The target is peptidylprolyl isomerase, from Bilateria, and the binder is an 84-residue minibinder.

Target sequence: MGVNVEVLSPGDGQTYPKTGQTVVVHYTGTLANGKKFDSSRDRGVPFKFKIGKGEVIKGWDQGVAQMCVGERARLTCPPEVAYGPRGHPGVIPPNATLIFDVELLKVE

Starting binder sequence: QEEEEEEVRESLALLLQRIAEFARVVRRLERRLAASGGDEEVREQLRMYVARLEFYLRALAEVRRAPSVRERRAILKEYLKFPV

Nobody has made or tested any of these binders; the structures and the effects on binding described here are all computed predictions.

The first design carries two substitutions, R52A and F82A, and is predicted to bind more weakly than the start. R52, on helix 2, forms a salt bridge with the target's D38. F82, in the C-terminal loop, lies against the target's Y27 and F47, while its backbone pairs with E55 and I57. The model can't settle where either alanine sits. Alanine has neither arginine's charge nor phenylalanine's ring, which probably hurts, but the pair can't be split. The start remains the best design so far.

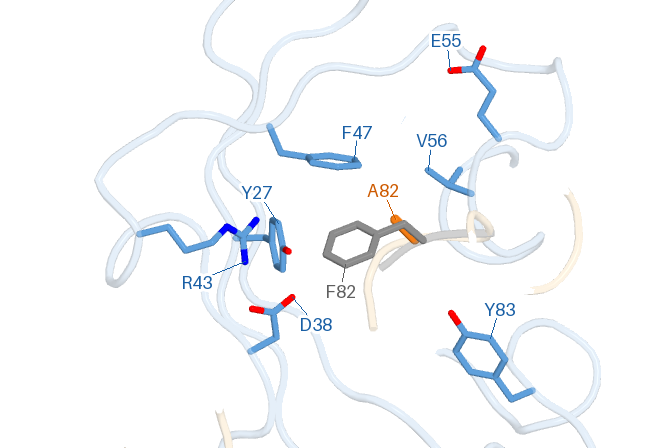
Close-up of F82A, with the old side chain in gray, the new one in orange and target residues including Y27, F47 and E55 in blue. Only one of the repeated predictions is pictured each time, with dashes for its possible hydrogen bonds; the text counts only contacts that most of the models share.

Next come E21G and P83R, again on the start, and this design is less likely to bind, by the model. E21, on helix 1, makes a salt bridge with the target's R43. P83, in the C-terminal loop, rests against F100 and uses its backbone to hydrogen-bond Y83. Neither replacement is placed reliably. Glycine has no charge to offer R43, a likely part of the loss, though P83R may contribute too. The start is kept.

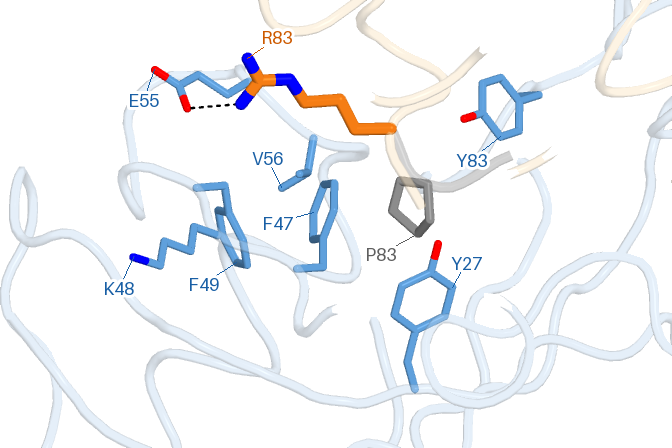
Close-up of P83R, with the target's Y27, F47, E55 and Y83 among the residues drawn.

R52H, a single substitution on the start, is predicted to improve binding. R52 has its salt bridge with the target's D38. H52 gives that up, but its side chain hydrogen-bonds the backbone of F37 and lies against both D38 and V91. My inference is that a smaller, aromatic, still polar side chain suits this mixed patch better than a full charge. R52H is carried forward as the best design so far.

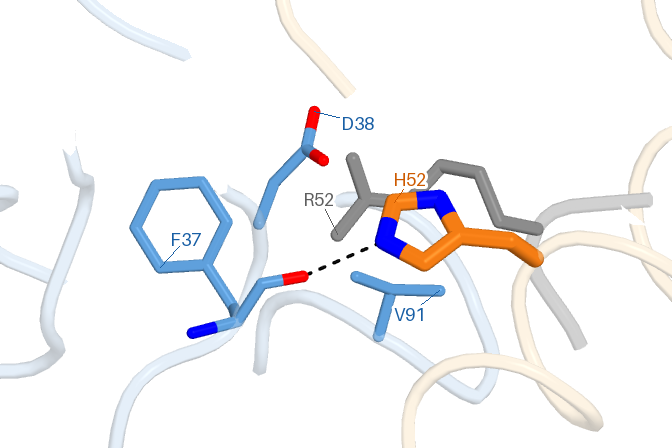
Close-up of R52H beside the target's F37, D38 and V91.

Y49F, F55L and F82I go in together on top of H52, and the model expects weaker binding. Y49, on helix 2, hydrogen-bonds the target's D38 and D42 and the backbone of S39. F55, further along that helix, rests against H88, and F82 now makes only light contact with F47, E55, I57 and Y83. None of the new side chains gets a dependable position. Phenylalanine lacks tyrosine's hydroxyl, so lost hydrogen bonds are a plausible cause, but three changes share the blame. None is kept.

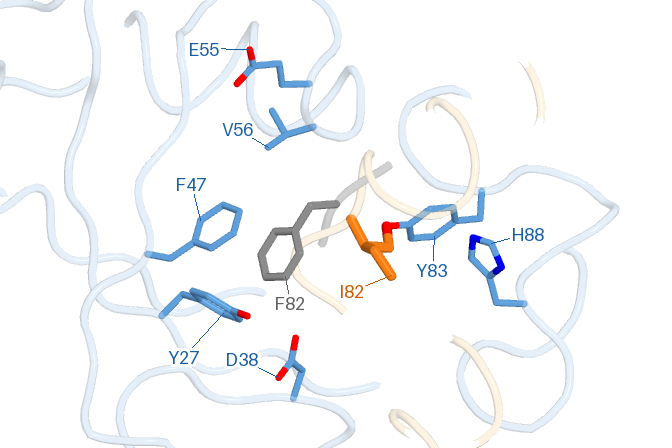
Close-up of F82I from the triple substitution, with the target's Y27, F47, Y83 and H88 among the residues drawn.

F82I on its own is also predicted to impair binding. F82 touches the target's F47, E55, I57 and Y83 only lightly, whereas I82 sits firmly against Y83 and H88. On contacts alone that looks like a gain, so they don't explain the result. It does show that this substitution carries a predicted cost by itself. F82 stays.

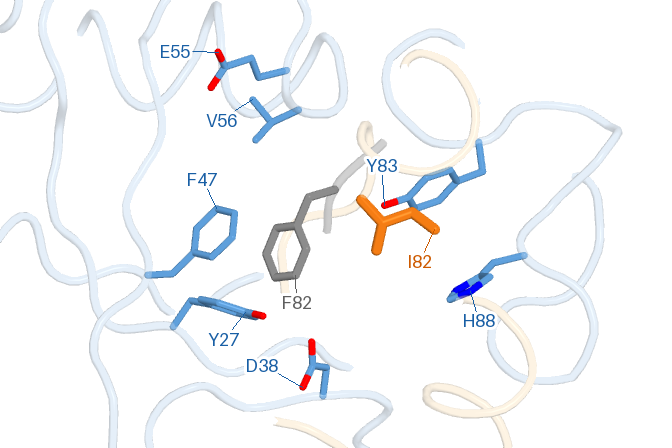
Close-up of F82I made alone, with the target's Y27, F47, Y83 and H88 among the residues drawn.

With A51L, predicted binding is about the same as for the best design so far. A51, on helix 2, sits against the target's G90. L51 brushes G90 and V91 only lightly, while F82 picks up contact with H88. The larger side chain probably finds little extra surface to cover here. With no clear gain, A51 is retained.

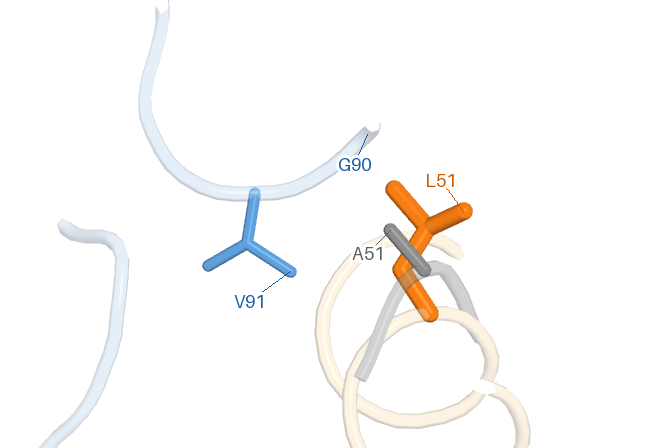
Close-up of A51L beside the target's G90 and V91.

Back at position 52, H52M is predicted to diminish binding. H52 hydrogen-bonds the backbone of the target's F37 and touches D38 and V91; the model gives M52 no dependable position. Methionine is flexible, greasy and a poor hydrogen-bonding partner, so losing the polar contact is the likely problem. H52 stays.

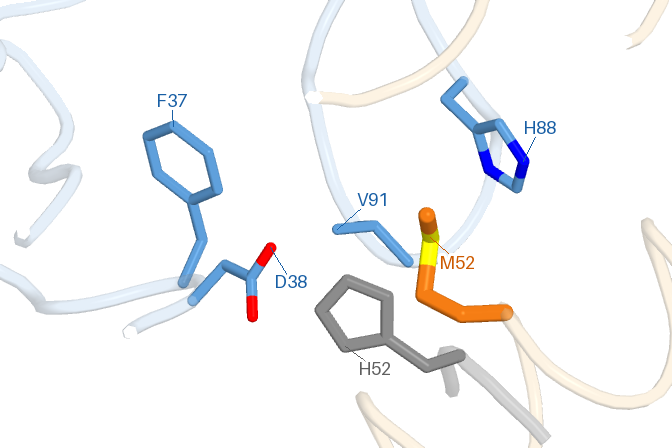
Close-up of H52M, with the target's F37, D38, H88 and V91.

H52N, F55T and F82A together make a design that is predicted to bind more weakly. N52 keeps the hydrogen bond to the backbone of the target's F37 and the contact with V91, but loses D38. T55 still touches H88 and adds a hydrogen bond to the backbone of P89. A82 rests against F47, and its backbone pairs with E55 and I57. Nearby, F22 gains D38, P83 gains Y27, and K81's backbone reaches Y83. This list doesn't account for the loss; perhaps the three smaller side chains simply cover less surface. All three are dropped.

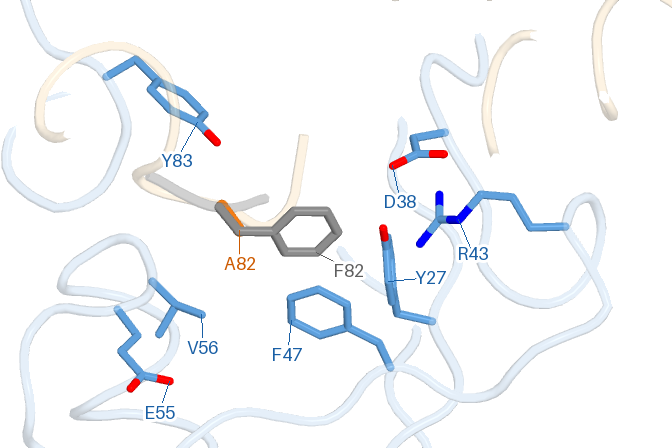
Close-up of F82A from the triple substitution, with the target's Y27, F47, E55 and Y83 among the residues drawn.

Helix 1 takes L14K and F22Y, and the model predicts much tighter binding. L14 has no steady contact with the target; K14 comes lightly near E55, whose charge is opposite. F22 lies against R43, and Y22 keeps that contact, adds D38, and hydrogen-bonds both. The added hydroxyl, sitting between two charged residues, is the likelier source of the gain, though the two substitutions aren't separated. Both are carried forward.

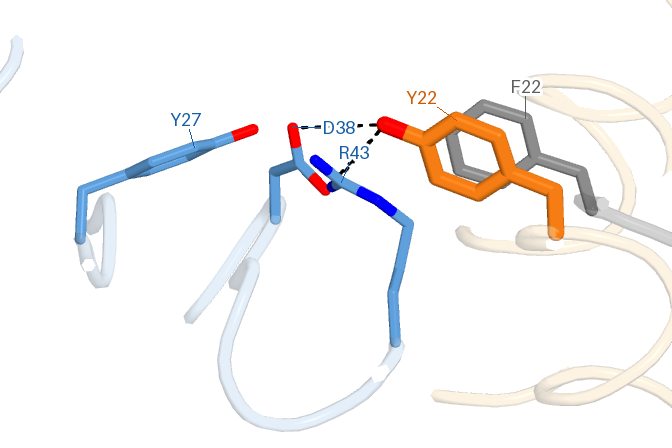
Close-up of F22Y beside the target's Y27, D38 and R43.

Y22F, Y49V and K81M produce a design that is far less likely to bind, by the model. F22 is back to touching only the target's R43. V49 has no steady contact, where Y49 had hydrogen bonds to D42 and the backbone of S39. M81, near the C-terminus, does gain V56 and I57. Elsewhere, E21 loses its salt bridge with R43 and P83 its backbone hydrogen bond to Y83, while R28 and M48 make small gains. Removing two tyrosine hydroxyls from a polar patch fits the large drop, but no single change can be singled out. The tyrosines and K81 stay.

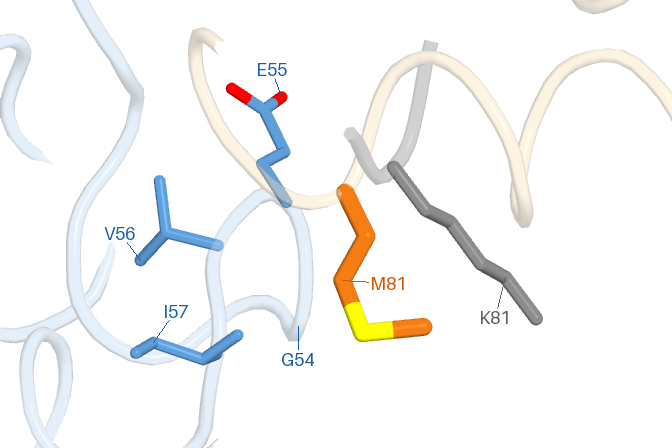
Close-up of K81M beside the target's G54, E55, V56 and I57.

V25H, E78D and V84M are tried together, and binding is predicted to weaken. H25, on helix 1, still touches the target's R43 and adds D42, including a hydrogen bond to its backbone. D78, on helix 3, keeps E78's salt bridge with R86. M84 keeps V84's contacts with Y27, F47 and W60 and adds backbone pairing with I57. The losses are at neighbors: Y22 leaves D38, and R28 drops its hydrogen bond to the backbone of D42. Perhaps H25 crowds R28 there, but that is tentative. None is adopted.

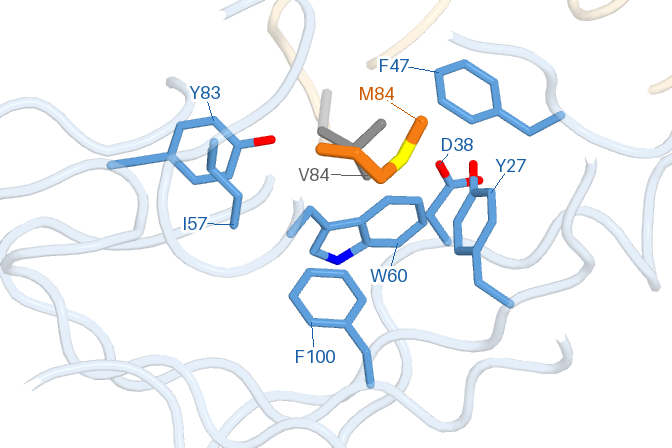
Close-up of V84M, with the target's Y27, F47, W60 and F100 among the residues drawn.

Q45R, alone on helix 2, is predicted to impair binding severely. Q45 lightly touches the target's K36 and D42. R45 puts a positive charge close to K36, which is also positive, so repulsion is the natural explanation. Q45 stays.

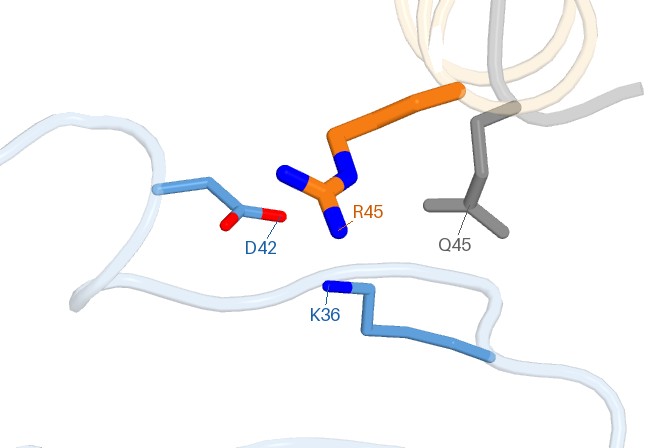
Close-up of Q45R beside the target's K36 and D42.

E21F, another single substitution, is predicted to bind much more weakly. E21 rests against the target's R43 and V45 and holds its salt bridge with R43. F21 isn't placed reliably, but whatever its position, it has no negative charge to pair with R43, and that probably matters most. E21 is kept.

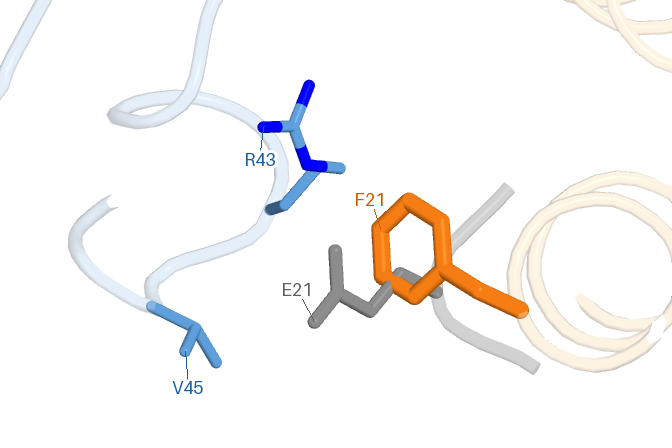
Close-up of E21F beside the target's R43 and V45.

M48I, F55N and V84P, taken together, are predicted to boost binding. I48, on helix 2, keeps the target's F37 and adds K35. N55 still touches H88, and now hydrogen-bonds both it and the backbone of P89. P84 keeps Y27, F47 and W60, adds I57 and F100, and pairs with I57 through its backbone. In exchange, the backbone hydrogen bonds from 83 and 84 to Y83 disappear. A polar side chain beside H88 and fuller nonpolar contact at 84 both look helpful, but their shares are unknown. All three are carried forward.

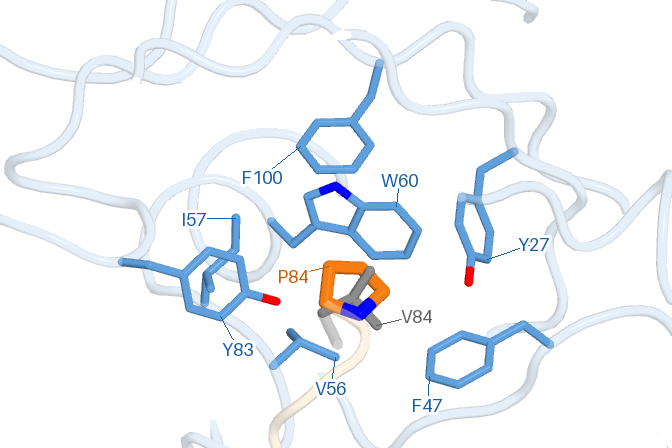
Close-up of V84P, with the target's Y27, F47, W60 and F100 among the residues drawn.

Q45R returns, now with R47E, and the model again expects far weaker binding. Q45 by this point hydrogen-bonds the backbone of the target's K36; R45 instead brings like charge near it. Position 47 has no steady contact before or after. K14 gains a salt bridge with E55, and E44 loses its contact with K35. Repulsion at K36 again fits, in line with Q45R alone. Neither substitution is kept.

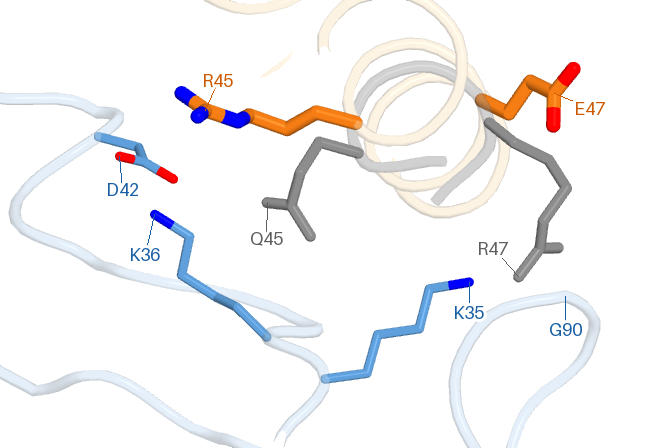
Close-up of Q45R and R47E, with the target's K35, K36, D42 and G90.

E21M and F82M make a design that is predicted to bind far more weakly. M21 still touches the target's R43 but loses V45 and the salt bridge. M82 actually spreads further, from Y83 and H88 to V91 and I92, and Y79 gains H88. Meanwhile E44 loses K35 and Q45 loses K36. The missing charge at 21 is the likeliest reason, with F82M's share unresolved. Both positions revert.

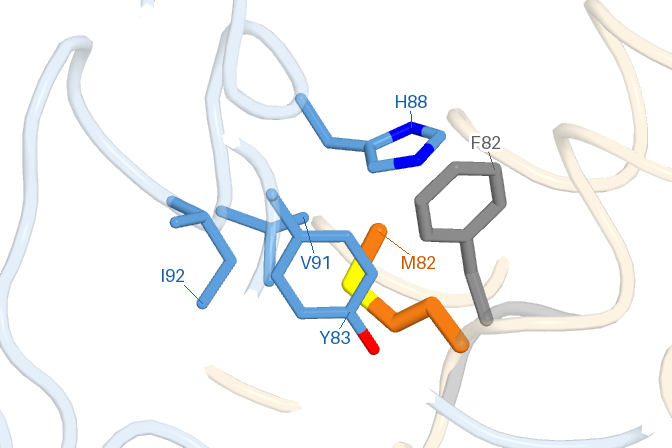
Close-up of F82M beside the target's Y83, H88, V91 and I92.

R47A and P84F come as a pair, and binding is predicted to weaken. A47, like R47, has no steady contact. F84 keeps all of P84's side-chain contacts and adds the target's V56, but its backbone bonds to Y83 instead of pairing with I57, and N55 no longer rests against H88. Perhaps the bulkier ring disturbs its surroundings; the contacts don't settle it. P84 and R47 stay.

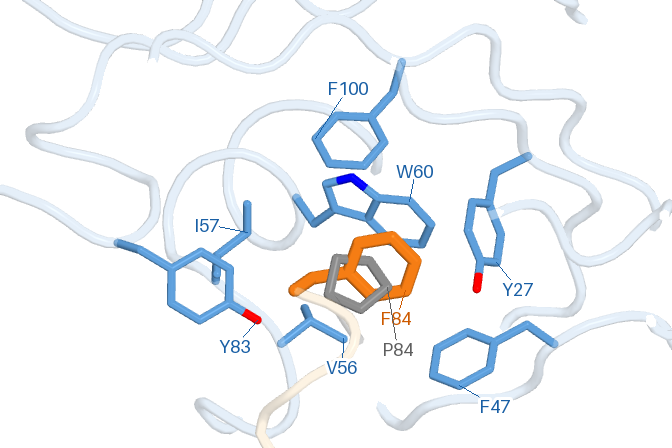
Close-up of P84F, with the target's Y27, F47, W60 and F100 among the residues drawn.

The overall best is therefore the start plus L14K, F22Y, M48I, R52H, F55N and V84P, predicted to bind much more tightly than the start.

Final binder sequence: QEEEEEEVRESLAKLLQRIAEYARVVRRLERRLAASGGDEEVREQLRIYVAHLENYLRALAEVRRAPSVRERRAILKEYLKFPP

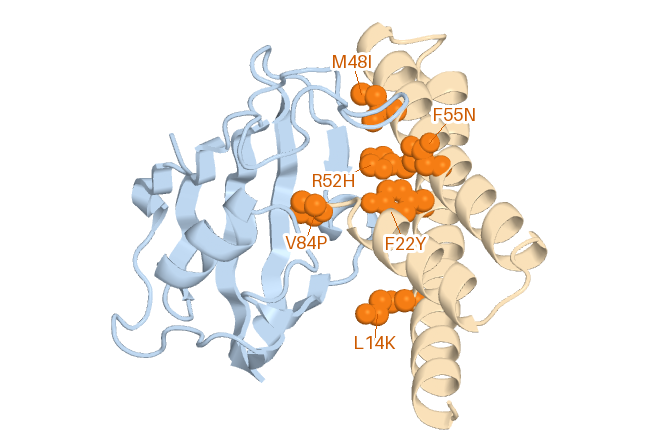
The whole final complex, with the target in pale blue, the binder in pale orange and the side chains that differ from the start as orange spheres.

So what do the predictions favor against this target? On helix 1, a negative charge at 21 to meet the target's R43: designs with glycine, phenylalanine or methionine there are all predicted to do worse, phenylalanine even alone. Tyrosine at 22 looks valuable between D38 and R43, and tyrosine at 49 near D42, though neither was tested in isolation.

On helix 2, keep 45 neutral and polar, because arginine beside K36 is predicted to be very costly, alone or in company. Position 52 favors histidine: it beats arginine and methionine in single swaps, while asparagine fares worse only in a group. Asparagine at 55 suits H88 and P89, and isoleucine at 48 suits F37, but both arrived together with V84P. Position 51 gains nothing from extra bulk.

In the C-terminal loop, keep phenylalanine at 82, where isoleucine alone is predicted to hurt, and a compact nonpolar residue at 84, with proline the best seen, in company. Above all, avoid positive charge near K36 and the loss of negative charge near R43, and don't assume that a longer list of contacts means the model will predict tighter binding.